Q: What are the two sequences?

A: The target, a bacterial ABM domain-containing protein: MAYVLAVNWTAKEGHEAEIHEILRILGDASRQEPGVITYTTHVDPDNPREFFIYEKYHDVGGLEAHQETAHFKQYVLEKAIPLLKARVRRTFVDF

The starting binder, a nanobody: QVQLQESGGGLVQAGGSLRLSCAASGNSFSLRIMGWYRQAPGKEREFVAAILGSGSTIYADSVKGRFTISRDNAKNTVYLQMNSLKPEDTAVYYCASDLSTYWGQGTQVTVSS

Numbering runs sequentially along each chain, without an antibody scheme. Nothing here is measured: both the structures and the effects on binding are model predictions.

Q: Where does the nanobody sit?

A: Across a helical surface, including target V60, E64, Q67, E68, F72, L77, E78 and I81, and a strand carrying R87, V88 and R89. In the binder's CDR1, L31 lies against V60 and E64, and I33 against Q67 and F72. In CDR2, S54 and S56 hydrogen-bond to E68, while I58 meets L77 and E78. Framework Y37 and F47 cover I81. CDR3 follows the strand, where D98 forms a salt bridge with R89 and S100 and T101 bond to the target's backbone.

Q: The first step swaps a leucine in the binder's CDR2. What does L52F do?

A: Predicted affinity falls. Leucine only grazes target Q67, E68, K73 and L77, whereas phenylalanine presses against all of them and F72. Added contact need not mean a better fit, and the rigid ring may crowd the helices. The starting sequence remains the working design.

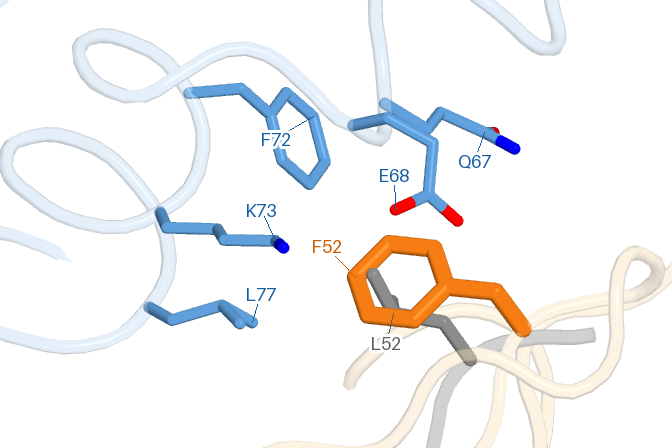
L52F with the old side chain in gray, the new one in orange, and target Q67, E68, F72, K73 and L77 in blue. The close-ups each come from a single predicted structure, whose polar contacts are dashed; the text counts only contacts that most of the models share.

Q: What about S56N, in the same loop?

A: It is predicted to be neutral. Asparagine hydrogen-bonds to target E68 as serine does, so either small polar side chain seems to serve. Serine stays.

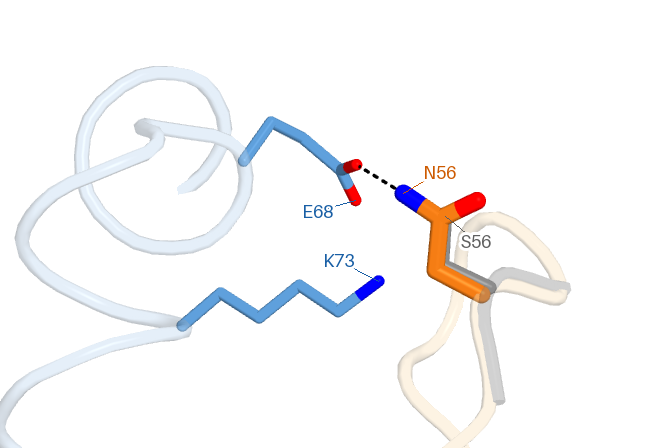
S56N with target E68 and K73.

Q: And L52Y?

A: The modelled interaction gets weaker. Tyrosine replaces leucine's light touch with a closer contact to target Q67 and a hydrogen bond to its backbone, while binder L31 loses V60. The bond apparently cannot pay for accommodating a ring, and the swap is dropped.

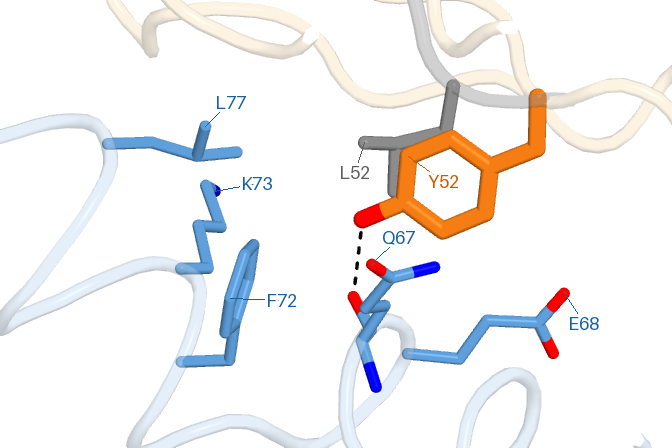
L52Y among target Q67, E68, F72, K73 and L77.

Q: What happens with S54G, also in CDR2?

A: Predicted affinity rises, and G54 enters the working design. The contacts do not explain it: serine's hydrogen bond to target E68 gives way to a faint touch, and binder T101 loses its packing against R89. Glycine allows backbone angles that other residues resist, so it may let the loop settle more comfortably.

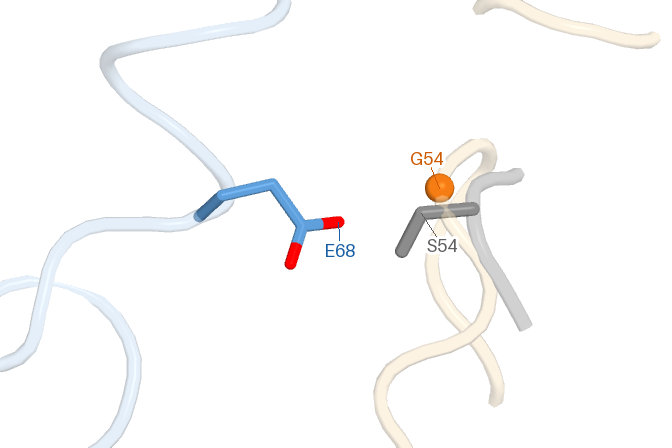
S54G beside target E68.

Q: How does L52F fare with that glycine present?

A: Predicted binding is much weaker. Leucine now rests against target E68 and L77. Phenylalanine keeps L77, trades E68 for Q67, F72 and K73, and again seems too bulky. Leucine is retained.

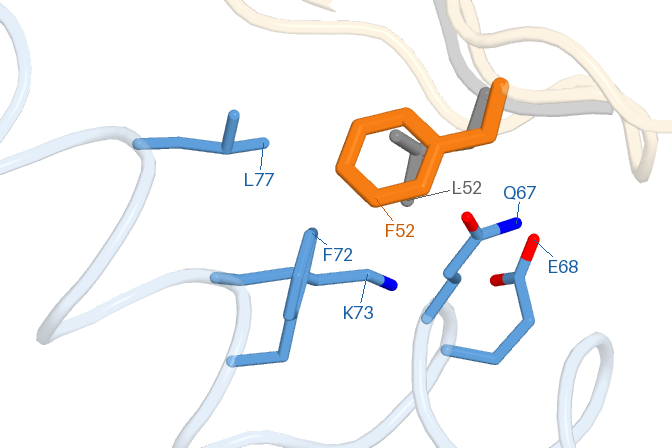
L52F with target Q67, E68, F72, K73 and L77.

Q: Moving to CDR1, what does I33R do?

A: It is predicted to be deleterious. Isoleucine's contacts with target Q67 and F72 disappear, and arginine puts its positive charge near target R89. The nanobody shifts, and its L31 leaves V60 and E64. Lost hydrophobic contact and charge repulsion are both plausible causes, and I33 stays.

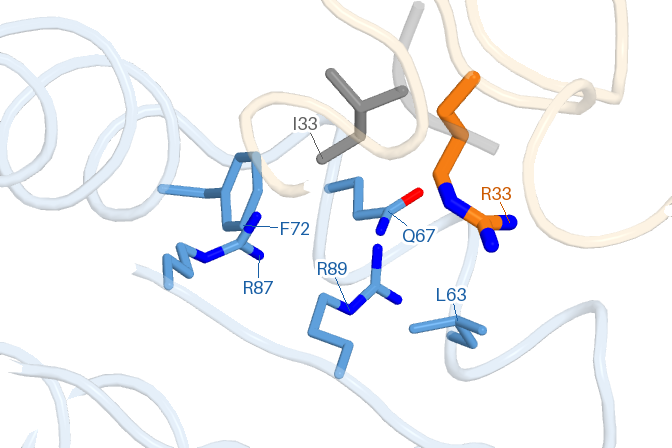
I33R with target L63, Q67, F72, R87 and R89.

Q: In CDR3, what comes of D98E?

A: The modelled interface deteriorates. Glutamate keeps the salt bridge and packing with target R89, but the backbone hydrogen bond to R87 goes, as does the bond from binder S56 to E68. The charge is unchanged, so the extra methylene probably fits less well. Aspartate stays.

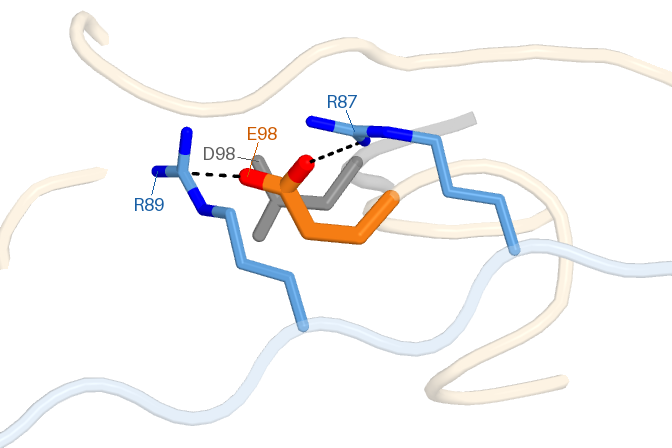
D98E beside target R87 and R89.

Q: And D98S?

A: Predicted affinity falls sharply. Serine preserves the backbone bond to target R87 but gives up both the salt bridge and the packing with R89. Binder R32 also comes near R89, with no aspartate to offset the like charges. This suggests that the acid matters, and the swap is discarded.

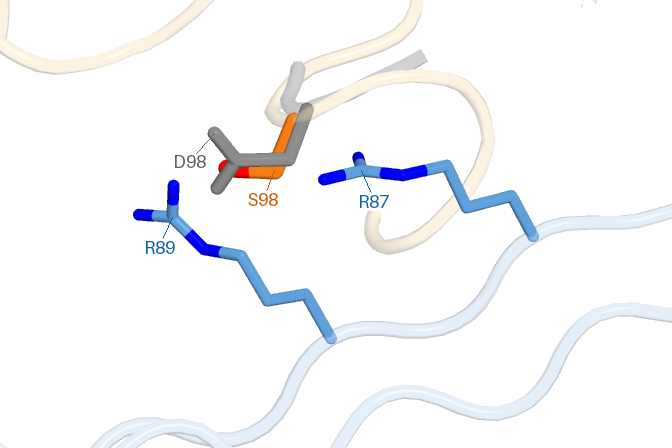
D98S beside target R87 and R89.

Q: What does S56N do in the G54 background?

A: Predicted binding is essentially unchanged. Either residue hydrogen-bonds to target E68, and the working design keeps serine.

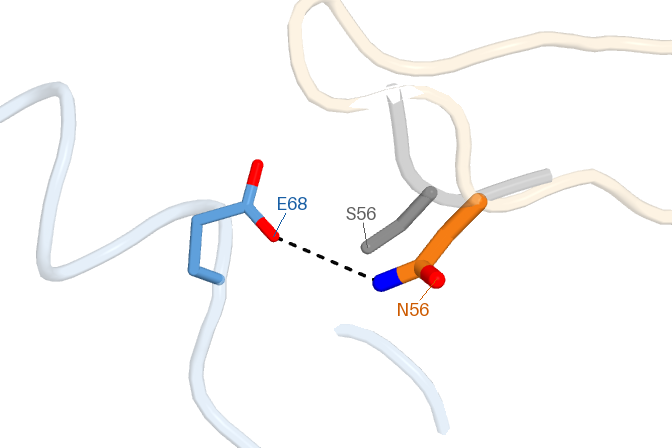
S56N beside target E68.

Q: Further along CDR2, what about I58Q?

A: It is predicted to be beneficial, and Q58 joins G54 in the working design. Isoleucine lies against target L77 and E78; glutamine keeps the L77 contact and hydrogen-bonds to the backbone of E78. A hydrocarbon stem with a polar tip may suit this mixed surface.

Other contacts move too. Binder L52 gains F72, S56 trades its E68 bond for contact with K73, and R32 approaches R89, while I33 loses Q67 and D98 loses its backbone bond to R87. The new bond may therefore be only part of the reason.

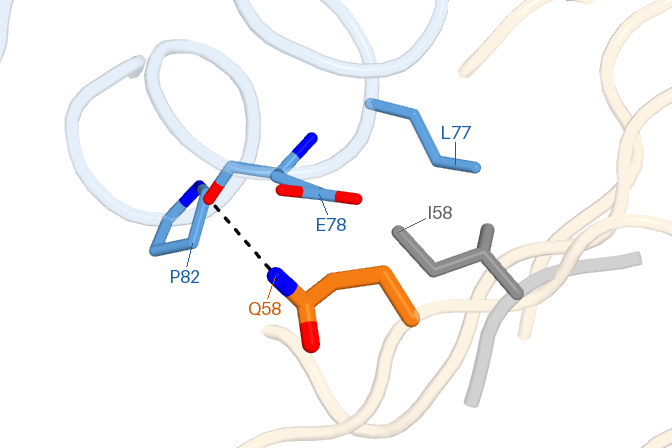
I58Q with target L77, E78 and P82.

Q: What does L52W do from there?

A: The modelled interaction gets much weaker. Leucine sits against target F72 and L77. Tryptophan abandons both for Q67, E68 and K73, bonding to the backbone of Q67, and binder F47 slips from I81 to L77. The large ring seems unable to occupy leucine's hydrophobic niche, so it is not kept.

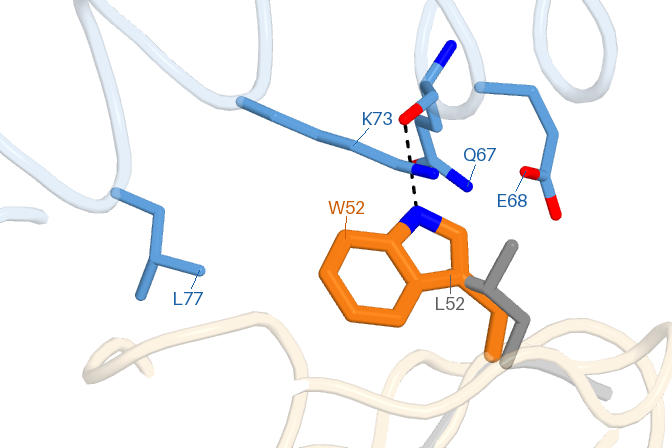
L52W with target Q67, E68, K73 and L77, the old binder overlaid on the new pose.

Q: And A50F, at the start of CDR2?

A: It is predicted to be strongly deleterious. Alanine just brushes target L77 and I81. Phenylalanine makes firmer contact with L77, but binder F47 loses I81 and L52 loses F72. The ring probably displaces its neighbours, and alanine stays.

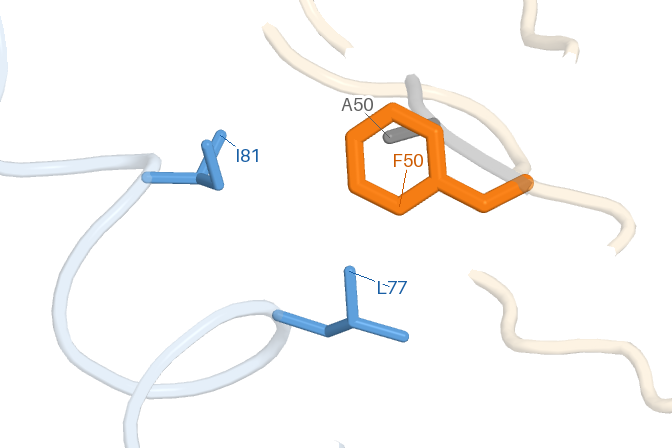
A50F beside target L77 and I81.

Q: Back in CDR3, what is the effect of S100Y?

A: Predicted affinity drops steeply. Serine touches target A86 and hydrogen-bonds to the backbone of R87, including a link between the two main chains. Tyrosine spreads over K85, A86 and R87 and bonds to the backbone of L84, but loses serine's bonds to R87. Close pairing with the strand seems to count for more than coverage, so S100 remains.

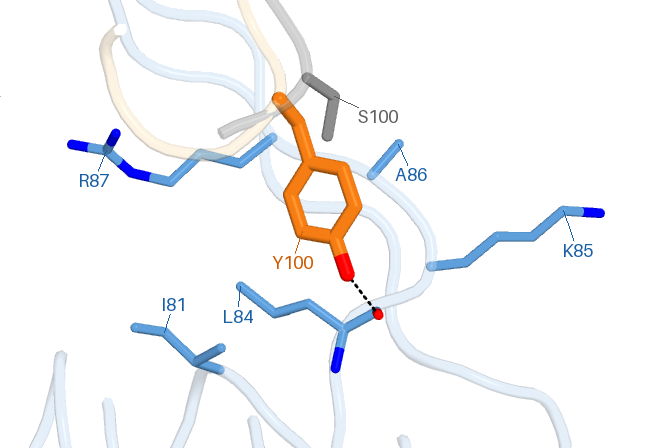
S100Y with target I81, L84, K85, A86 and R87.

Q: What about L31Q in CDR1?

A: Predicted binding is weaker. Glutamine keeps leucine's contacts with target V60 and E64 and its backbone bonds to Q67 and R89, and adds a hydrogen bond to E64. The contacts offer no clear explanation, though partly burying an amide beside V60 may cost more than the bond returns. Leucine is kept.

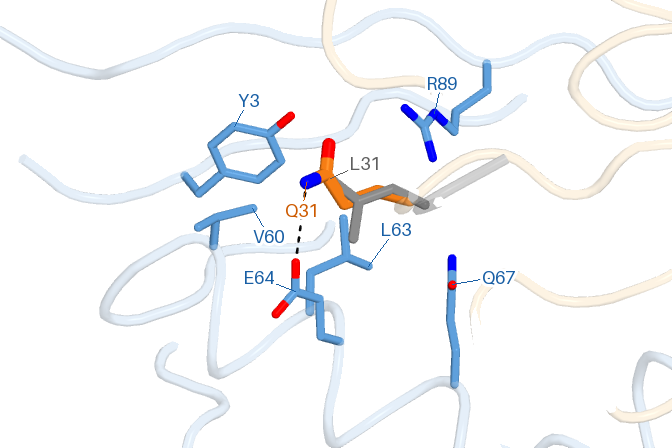
L31Q with target Y3, V60, L63, E64, Q67 and R89.

Q: How does L52F behave alongside both G54 and Q58?

A: The modelled interface deteriorates greatly. Phenylalanine retains leucine's contacts with target F72 and L77 and adds Q67 and K73, while binder S56 loses K73 and S100 loses A86. Every aromatic tried here scores below leucine, which points to a limit on size or shape. L52 stays.

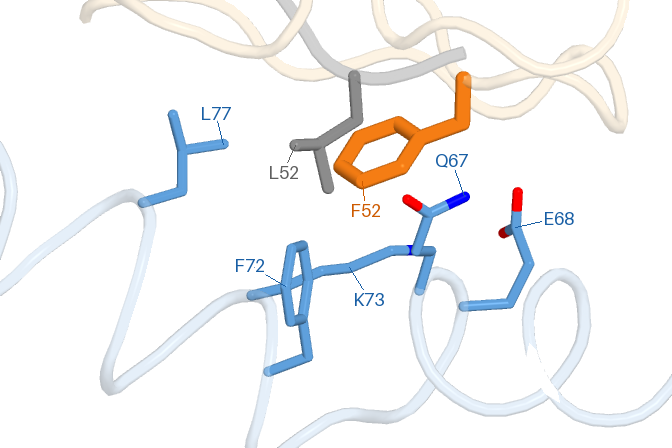
L52F among target Q67, E68, F72, K73 and L77.

Q: And S100M in CDR3?

A: Predicted affinity falls. Methionine lies along target L84, A86 and R87 but makes none of serine's hydrogen bonds to R87. A flexible hydrophobic chain seems a poor substitute for that pairing, and the swap is left out.

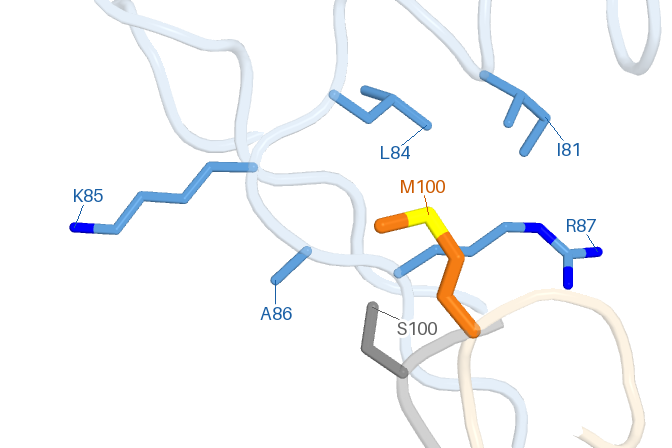
S100M with target I81, L84, K85, A86 and R87.

Q: What does S28Y do in CDR1?

A: It is predicted to be neutral. Serine hardly reaches target Y3, while tyrosine extends to V60. Binder L31 loses its own V60 contact, so the exchange may simply cancel out. The working design keeps S28.

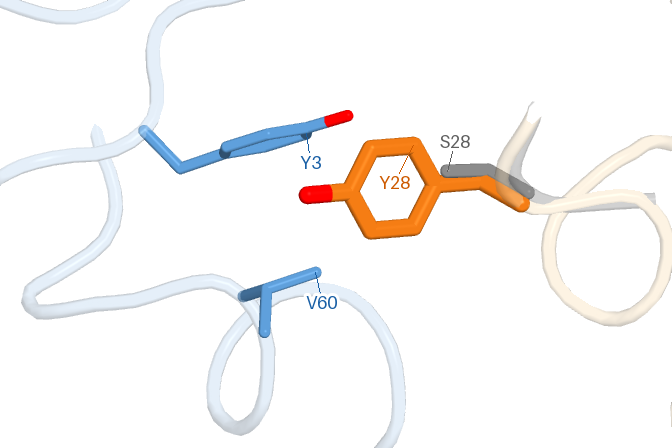
S28Y with target Y3 and V60.

Q: What about D98F in CDR3?

A: The modelled interaction gets weaker. The salt bridge with target R89 is lost, and phenylalanine turns to L77 and I81, with a backbone bond to R87. The nanobody moves, pulling its L31 off V60 and E64. The new hydrophobic contacts apparently fall short of replacing these, and D98 remains.

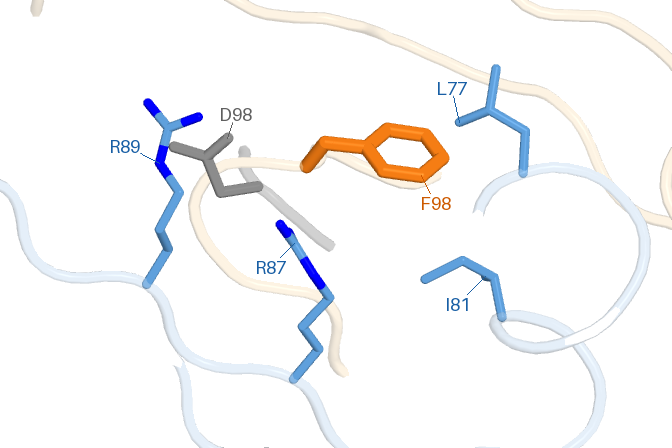
D98F with target L77, I81, R87 and R89.

Q: And S100E?

A: Predicted binding is far weaker. Glutamate touches target R87 and still bonds to its backbone, but forms no salt bridge with it, and both the link between main chains and the A86 contact are lost. Tyrosine and methionine lose that link too, suggesting that longer side chains disturb the pairing. Serine stays.

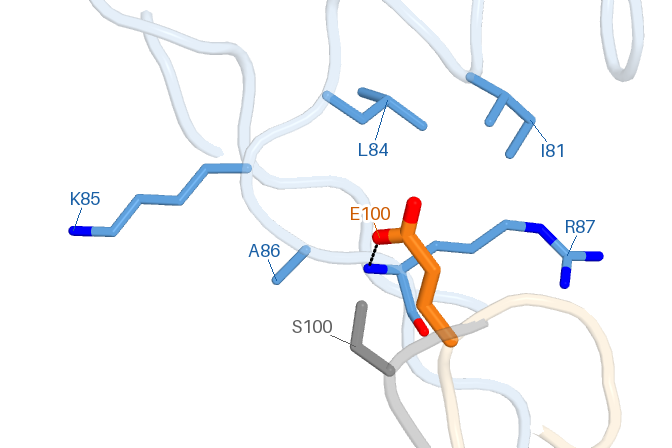
S100E with target I81, L84, K85, A86 and R87.

Q: Which design comes out best overall?

A: The one carrying S54G+I58Q. Its predicted binding is much stronger than the starting nanobody's, and its interface is modelled with confidence. In that model, G54 hydrogen-bonds to target E68 through its backbone.

Its sequence: QVQLQESGGGLVQAGGSLRLSCAASGNSFSLRIMGWYRQAPGKEREFVAAILGGGSTQYADSVKGRFTISRDNAKNTVYLQMNSLKPEDTAVYYCASDLSTYWGQGTQVTVSS

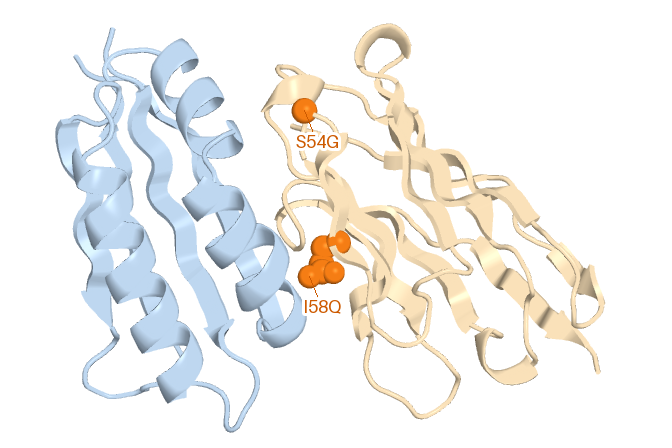
The final complex, with the target in pale blue, the binder in pale orange and the changed positions, S54G and I58Q, as orange spheres.

Q: What does this target want from a binder?

A: Along the strand, the predictions favor a short acid, D98, opposite target R89, and a small polar S100 that pairs with the backbone of R87. Binder L99 and T101 also hold this region, though neither is varied.

Over the helices, they favor aliphatic side chains of moderate size: binder L31 against V60 and E64, I33 against F72, and L52 against F72 and L77. A50 is best left small, with F47 covering target I81. Glycine suits binder position 54, and glutamine at 58 can both touch L77 and bond to the backbone of E78. Position 56 tolerates asparagine, and 28 tolerates tyrosine.

The predictions argue against aromatic rings at binder positions 50 and 52, long side chains at 100, arginine at 33, glutamine at 31, and lengthening or removing the acid at 98. Extra contacts and hydrogen bonds often accompany weaker predicted binding here, so a swap should be judged by what it displaces as well as by what it adds.